A glutamate lies in the middle of the site on the RNA-binding protein YhbY, on a helix face where small alanines alternate with acidic side chains. The binder is a helical miniprotein of 66 residues. All structures and binding effects described here are computed predictions, not measurements.

Target sequence: MSLSQAQKKAFRSIGHHLDPVVTVSENGLSEGVIAELNRALSDHELVKVKLALPERDDRTAMLEELVAASGGELVQKIGKVALLYRHNPKGNPKLSNIKRFEEHHGRR

Starting binder sequence: SLEGYSPEEQREIHDVRRRRLARELYKIAARVRPAFLRAGPTQREATRLFAAFLRFVLGAVDRAAQ

Computed backbone of the complex, before any changes:
């Protein structure tokens, strides 16, 4: 599901206040990191990850693998952090960083 | 060809298919990476090579869909 530019803008605003759910280092994508990321996306739909890699090209490559491994969509990348989104229609709306905002604003 | 769908629906279907393909490519890479690392590359080198491969394959799919 592709995000509109308006959705990305709203998601970036929400995401600024999130703490990273996982940190990825030079040891790469362990099975544990992937499992944590997938669980967080299933619960919260919008999550922040930290790319603790000093080189920009390494962060770009790692983020491409993270996007592939999760099936998520990249919303924003700033420095060493990135926001990822994956819709979960069967998830708990009370856990979703998005659906809580949609309940307040999309009902109008 | 995705006749019968609006342009926006066609883009959404393509995006879903693209993400699914990317996940399958990652699963393959994850299975072969331990053997690949024993051949010499570091984890960093393997990540960069796989990212380049993903970019190449998904880019070809994107171009074919235009």
């Amino acid at each position: 599901m592709s995000l509109s530019q308006a959705q990305k803008k709203a998601f970036r605003s929400i995401g600024h206040h999130l703490d990273p759910v996982v940190t990825v280092s030079e040891n790469g994508l362990s099975e544990g990191v992937i499992a944590e990321l997938n669980r967080a996306l299933s619960d919260h739909e919008l999550v922040k990850v930290k790319l603790a890699l000093p080189e920009r090209d390494d962060r770009t490559a790692m983020l491409e693998e993270l996007v592939a491994a999760s099936g998520g969509e990249l919303v924003q990348k700033i420095g060493k952090v990135a926001l990822l989104y994956r819709h979960n229609p069967k998830g708990n709306p009370k856990l979703s960083n998005i659906k809580r905002f949609e309940e307040h604003h999309g009902r109008r | 060809s995705l006749e019968g769908y609006s342009p926006e629906e066609q883009r959404e279907i393509h995006d879903v298919r693209r993400r699914r393909l990317a996940r399958e490519l990652y699963k393959i890479a994850a299975r072969v990476r331990p053997a690949f690392l024993r051949a010499g590359p570091t984890q960093r080198e393997a990540t960069r090579l796989f990212a380049a491969f993903l970019r190449f394959v998904l880019g070809a799919v994107d171009r074919a869909a235009q």

That glutamate, Glu65, begins with binder Tyr26 and Phe50 resting against it and binder Arg33 in a salt bridge to it. The binder's second helix pairs Arg44 and Arg48 with target Asp58, and Arg55 with target Glu64, while its first helix reaches the target's N-terminus. All substitutions are in the binder, and each variant is built on and compared with the best design so far.

The first variant changes Arg23 to Lys and Gln43 to Pro, and ranks far higher than the start. On the first helix, Arg23 lies against target Ser70 and Gly71, close to the like charge of target Arg86; the shorter lysine only grazes the surface, which may ease repulsion. On the second, proline gives up a hydrogen bond to the backbone of target Asn27 but may steady the helix start. Binder Thr47 gains a hydrogen bond to target Glu65, and binder Arg19 and Phe50 now meet target Glu73 and Ala68, respectively. Both substitutions are carried forward, their separate contributions unknown.

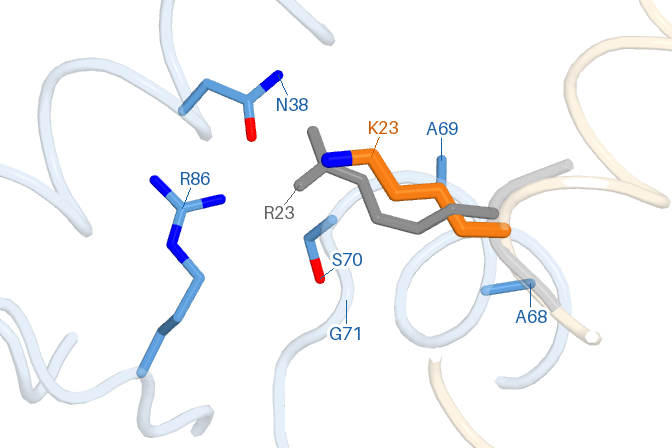
Arg23 to Lys near target Ser70, Gly71 and Arg86, with the old side chain gray, the new one orange and target residues blue. The close-ups each come from a single predicted structure, whose polar contacts are dashed; the text counts only contacts that most of the models share.

Tyr26 to His with Ala30 to Arg, both on the first helix, comes out far behind in the prediction. The tyrosine covers target Glu65, Ala68 and Ala69, whereas Ala30 has no stable partner. A smaller, more polar ring may cover the alanines less well, but the variant cannot be placed reliably on the target, so its contacts are unknown.

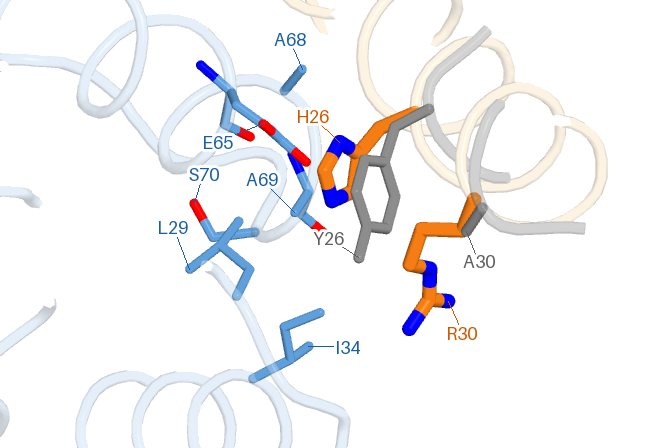
Tyr26 to His and Ala30 to Arg, laid onto the earlier pose, near target Ile34, Glu65 and Ala69.

Pairing Tyr26 to His with Arg44 to Leu is predicted to be neutral. Histidine keeps the tyrosine's neighbors and adds a hydrogen bond to target Glu65, so the smaller ring alone seems insufficient to explain the preceding drop. On the second helix, leucine still touches target Asp58 but cannot form the salt bridge. The effects may be small or may cancel, and the variant is not kept.

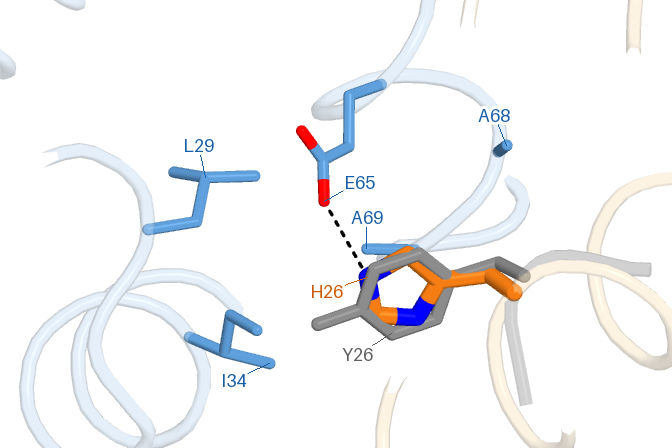
Tyr26 to His beside target Glu65, Ala68 and Ala69.

Changing Glu12 to Pro and Arg48 to Tyr ranks far lower. Glu12, on the first helix, touches target Met1, and Arg48, on the second, forms a salt bridge with target Asp58. No dependable binding arrangement emerges. Proline can disrupt a helix and tyrosine lacks the complementary charge, so either could be responsible.

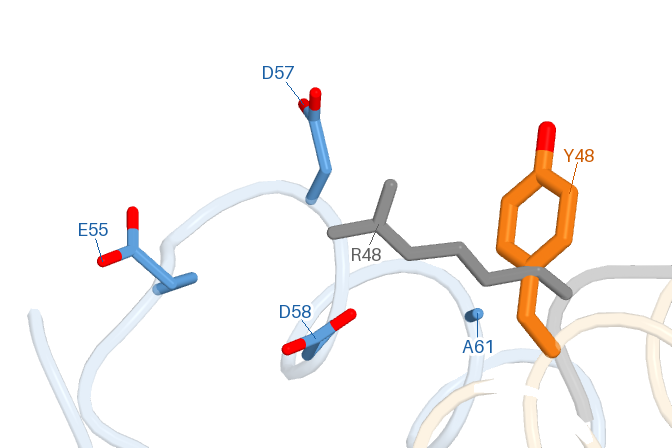
Arg48 to Tyr beside target Asp57 and Asp58.

At the same positions, Glu12 to Val with Arg48 to Lys is predicted to be strongly deleterious. The new contacts are unresolved. Lysine preserves the charge facing target Asp58 but has less reach and hydrogen-bonding capacity than arginine, while valine, replacing the contact with target Met1, is a poorer helix former than glutamate.

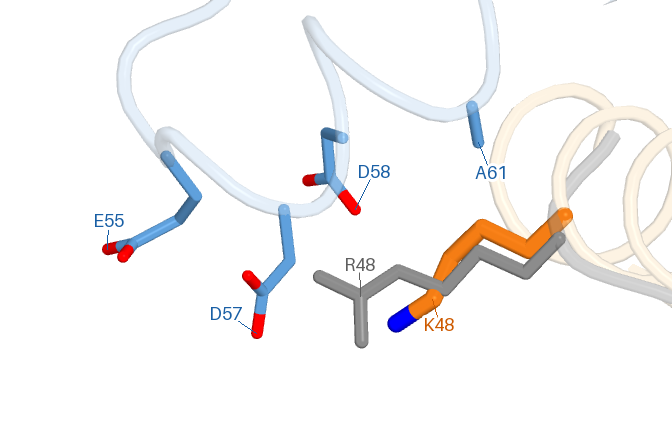
Arg48 to Lys beside target Asp57 and Asp58.

A variant with Phe50 to Trp and Leu54 to Ile falls far behind in the prediction. On the second helix, Phe50 lies across target Glu65 and Ala68, and Leu54 skims target Glu64 and Ala68. The larger ring or the β-branched isoleucine may fit poorly between the helices, though there is no reliable complex to check.

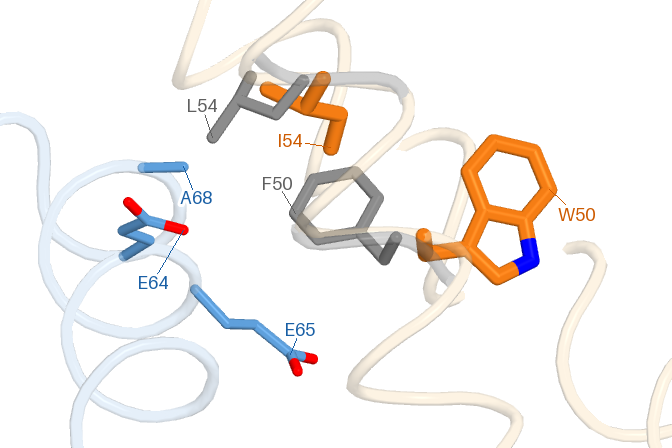
Phe50 to Trp and Leu54 to Ile, laid onto the earlier pose, facing target Glu64, Glu65 and Ala68.

Lys23 to Tyr together with Tyr26 to Ser ranks lower. The binder shifts, bringing the new tyrosine against target Ile34 and Asn38. Serine touches target Ile34 and Ala69 but lacks the old ring's contacts with target Glu65 and Ala68. Binder Arg19 also loses its salt bridge to target Glu73 and approaches target Arg86, so lost packing and charge repulsion may both contribute.

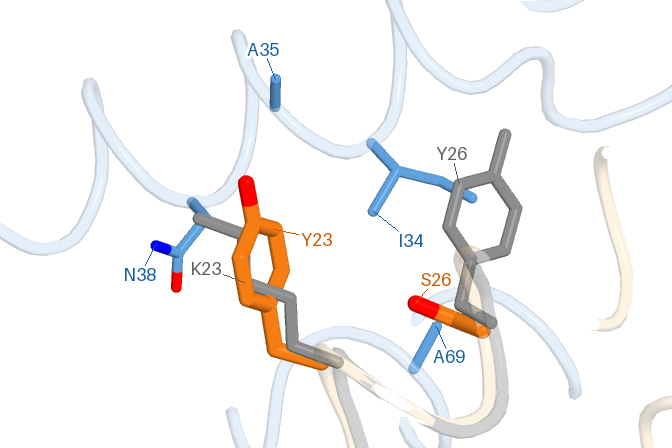
Tyr26 to Ser and Lys23 to Tyr near target Ile34, Asn38 and Ala69, with the old binder laid onto the new pose.

Substituting Asp15 to Thr and Ala51 to Arg puts the design far behind in the prediction. Asp15, on the first helix, hydrogen-bonds to target Ser2, and Ala51, on the second, nestles against target Ala61 and Glu64. The variant's placement is uncertain; arginine may be too large for that space despite the nearby acid, or threonine may forfeit the hydrogen bond.

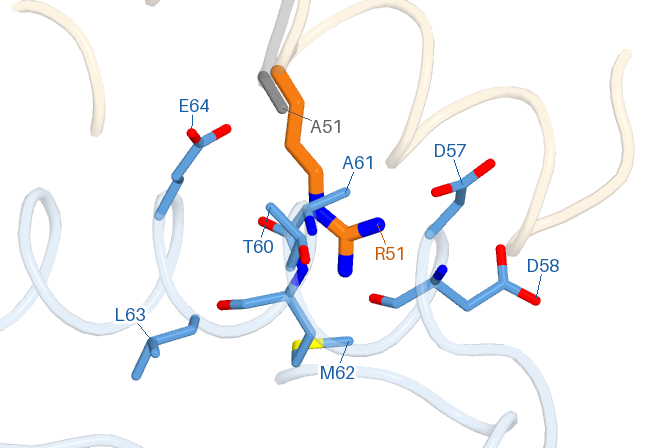
Ala51 to Arg, laid onto the earlier pose, near target Ala61 and Glu64.

With Asp15 to Glu and Lys23 to Arg, the design ranks far lower. Both charges are conserved, yet no trustworthy complex results. The extra methylene at position 15 could misalign the bond to target Ser2, and the restored arginine could again approach target Arg86.

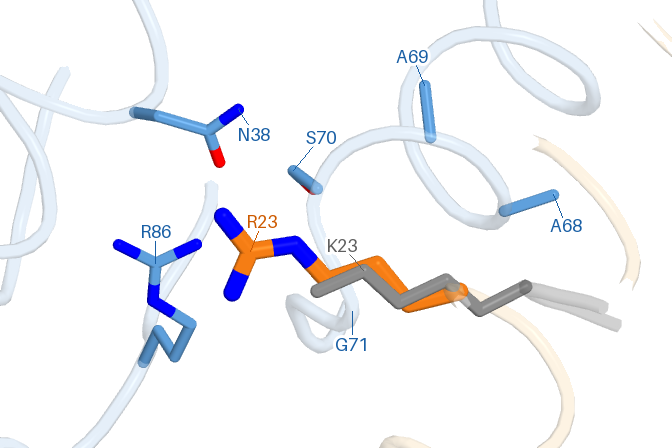
Lys23 to Arg near target Ser70, Gly71 and Arg86.

Arg33 to His plus Ala51 to Asn is predicted to be highly deleterious. Histidine, shorter and mostly uncharged, is unlikely to keep the salt bridge from the first helix to target Glu65. Asparagine adds polar bulk where alanine meets target Ala61. Both explanations are tentative, since the variant has no well-defined position on the target.

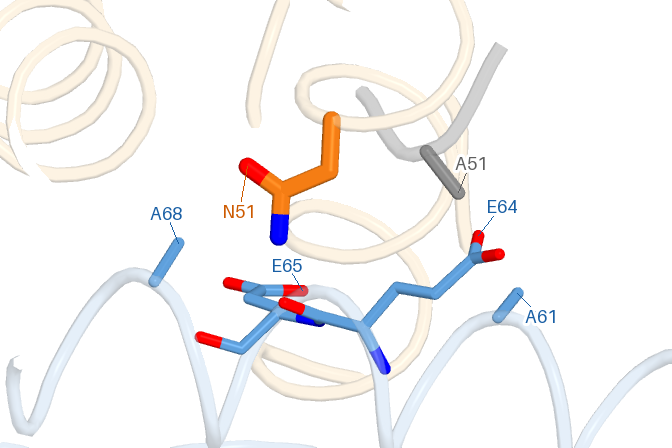
Ala51 to Asn, laid onto the earlier pose, near target Ala61, Glu64 and Glu65.

The combination of Ala22 to Trp and Arg44 to Asn ranks far lower, and its interface is unresolved. Ala22, on the first helix, sits directly against target Ala68, probably leaving little room for an indole. Asparagine removes the charge facing target Asp58, but so does leucine in the neutral variant, which casts more suspicion on the tryptophan.

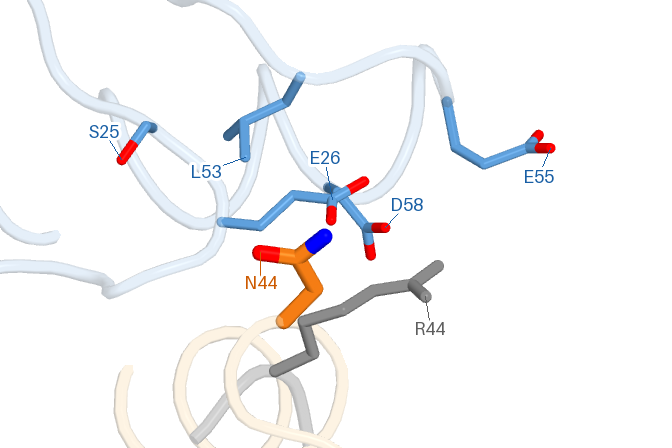
Arg44 to Asn near target Glu26, Leu53 and Asp58.

Glu12 to Phe with Arg44 to His comes out far behind in the prediction. Rings replace the flexible, charged side chains that meet target Met1 and Asp58, and no credible arrangement remains. The old contacts do not show which substitution matters more.

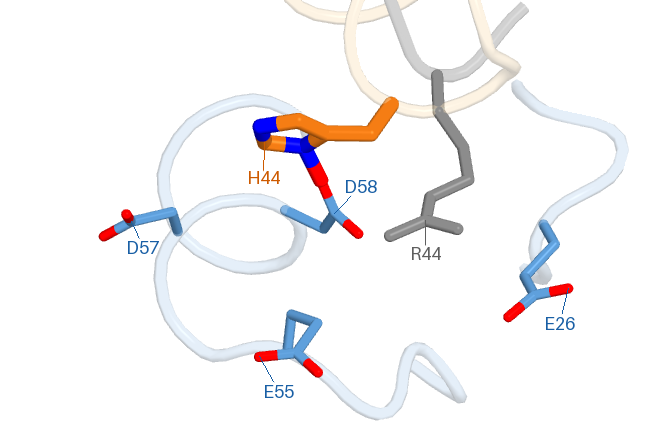
Arg44 to His near target Glu26 and Asp58.

A much lower rank follows from Glu12 to Gln and Arg55 to Met. Glutamine keeps roughly the shape that touches target Met1, whereas methionine cannot reproduce the second helix's salt bridge to target Glu64. That loss is a plausible cause, but the new contacts are unknown, and every variant that replaces Glu12 also falls sharply.

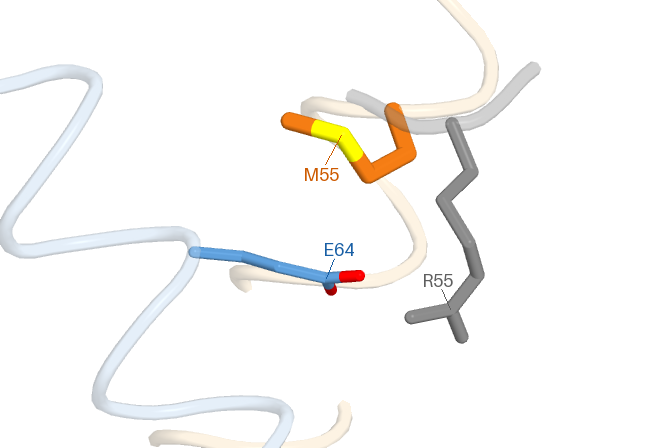
Arg55 to Met, laid onto the earlier pose, opposite target Glu64.

Changing Ala51 to Gly and Leu54 to Phe is predicted to be strongly deleterious. Glycine removes the methyl group resting on target Ala61 and Glu64 and tends to loosen a helix. Phenylalanine adds bulk where leucine only brushes target Glu64 and Ala68. Either might upset the fit, which is not reliably modelled.

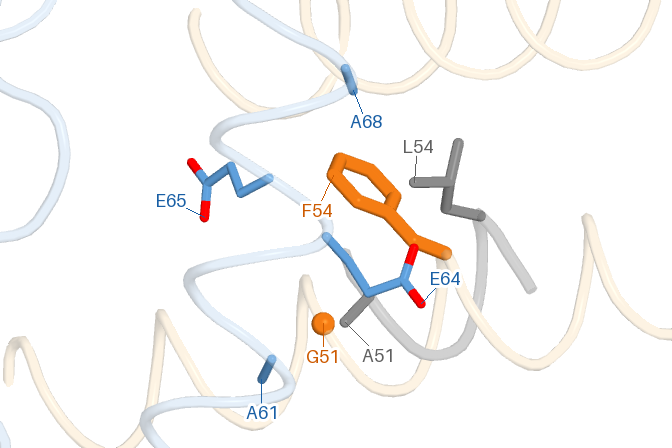
Leu54 to Phe and Ala51 to Gly facing target Ala61, Glu64 and Ala68.

Asp15 to Glu, this time with Arg19 to Gln, ranks far lower. Glutamine removes the charge that pairs with target Glu73, while glutamate lengthens the partner of target Ser2. The binder's position becomes uncertain, perhaps because these neighbors on the first helix help anchor it at the edge of the site.

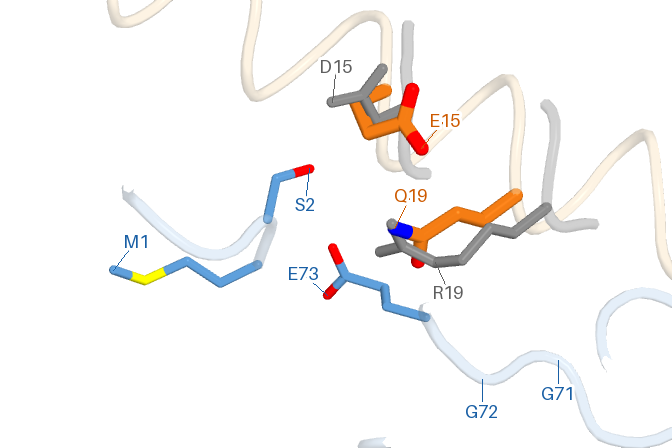
Arg19 to Gln and Asp15 to Glu, laid onto the earlier pose, near target Ser2 and Glu73.

Ala29 to Tyr with Ala30 to Arg comes out ahead in the prediction. Neither first-helix alanine makes a lasting contact, but Arg30 forms salt bridges with target Glu31 and Glu65 and hydrogen-bonds to the backbone of target Leu29. Tyr29 only grazes target Glu65. Binder Tyr26 gains a hydrogen bond to that glutamate, while binder Arg19 and Arg33 lose their salt bridges.

Arginine's reach and charge appear well suited to this acidic patch, but it cannot take sole credit. It also occurs alongside His26 in a variant that ranks far lower, a difference the contacts do not explain. Tyr29 and Arg30 are both carried forward.

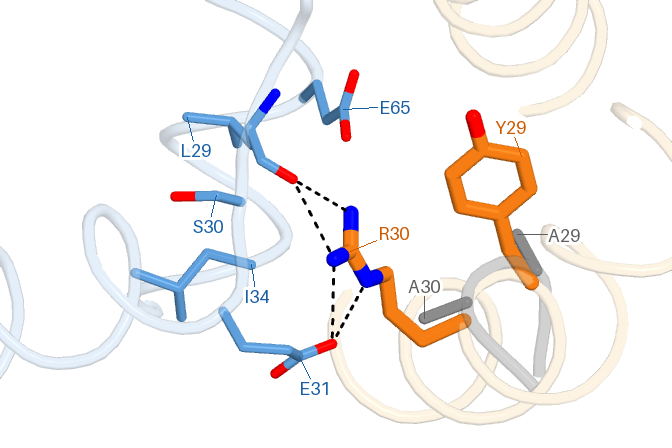
Ala30 to Arg and Ala29 to Tyr near target Leu29, Glu31 and Glu65.

On this background, Tyr29 to Lys and Arg55 to Phe rank far lower. The tyrosine's contact with target Glu65 is marginal, whereas Arg55 both lies along target Glu64 and balances its charge. Although the variant cannot be positioned with confidence, the drop echoes that with methionine at position 55 and suggests the salt bridge matters.

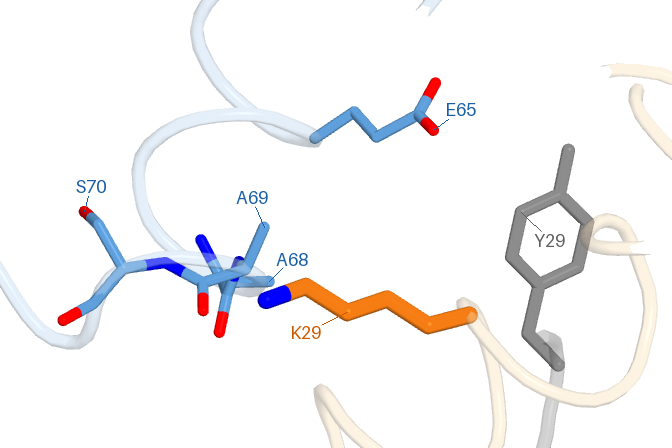
Tyr29 to Lys, laid onto the earlier pose, near target Glu65 and Ala68.

Arg48 to Phe with Leu54 to Tyr lands far behind the best design so far in the prediction. Phenylalanine lies against target Asp57, Asp58 and Ala61, and tyrosine meets target Ala68 more fully than leucine does. The salt bridge to target Asp58 is gone, however, and added packing may not compensate for placing a nonpolar ring against carboxylates.

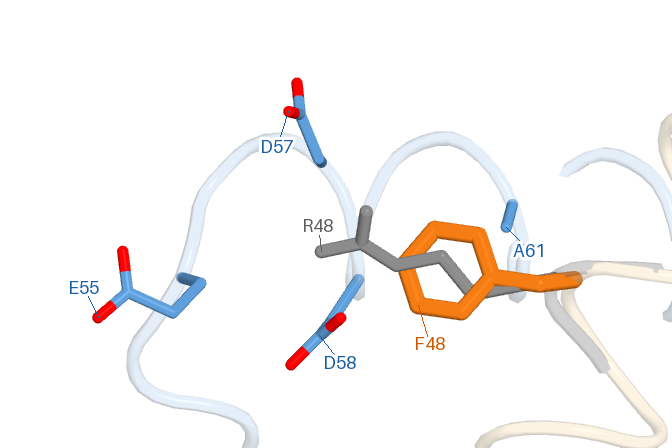
Arg48 to Phe beside target Asp57, Asp58 and Ala61.

Arg44 to Leu combined with Phe56 to Glu is predicted to be beneficial. Leucine gives up a salt bridge but stays against target Asp58 and also reaches target Glu26, while binder Arg48 still pairs with the aspartate. Position 56, on the second helix, has no consistent target contact before or after, so any effect there is presumably indirect. Because Leu44 also occurs in the neutral variant, the source of the gain remains open. Both substitutions are kept.

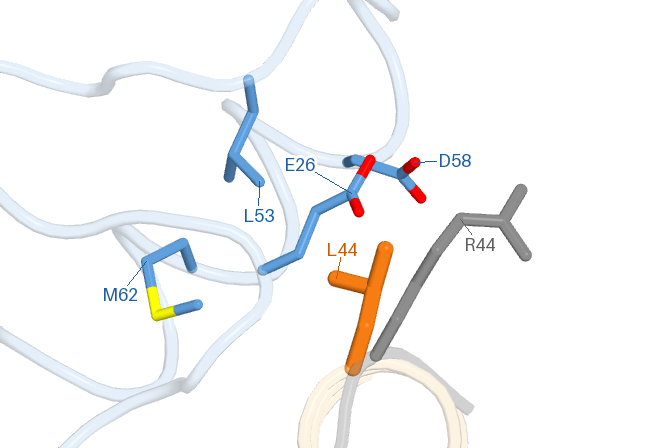
Arg44 to Leu near target Glu26, Leu53, Asp58 and Met62.

This last variant is the best overall, ranking far higher than the start with a confidently predicted interface. It carries Arg23 to Lys, Ala29 to Tyr, Ala30 to Arg, Gln43 to Pro, Arg44 to Leu and Phe56 to Glu.

Final binder sequence: SLEGYSPEEQREIHDVRRRRLAKELYKIYRRVRPAFLRAGPTPLEATRLFAAFLREVLGAVDRAAQ

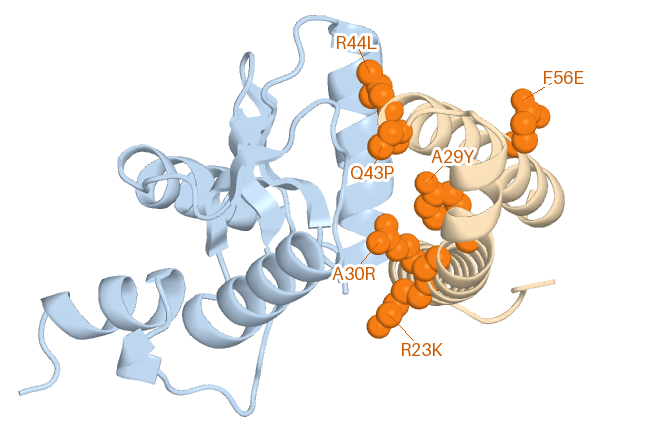
The final complex, with the target pale blue, the binder pale orange and side chains that differ from the start as orange spheres.

For this target, the predictions favor a binder that surrounds Glu65 and covers the neighboring alanines. Binder Tyr26 and Phe50 supply aromatic surface over target Glu65 and Ala68, and binder Tyr26 and Thr47 offer hydrogen bonds to the glutamate. Arginines suit the acidic surface: binder position 30 faces target Glu31 and Glu65, position 48 faces target Asp58, and position 55 faces target Glu64. At the edges, the favored design keeps Asp15 against target Ser2, sets Pro43 and Leu44 against the target loop at Glu26 and Asn27, and has lysine at position 23.

Since substitutions come in pairs, each single-position preference is an inference. With that limit, the predictions favor keeping alanine at binder positions 22 and 51, where the helices approach closely, and leaving binder Glu12, Asp15 and Leu54 unchanged. They disfavor variants that remove the ring at position 26, enlarge it at position 50, or replace the arginine at position 48 or 55.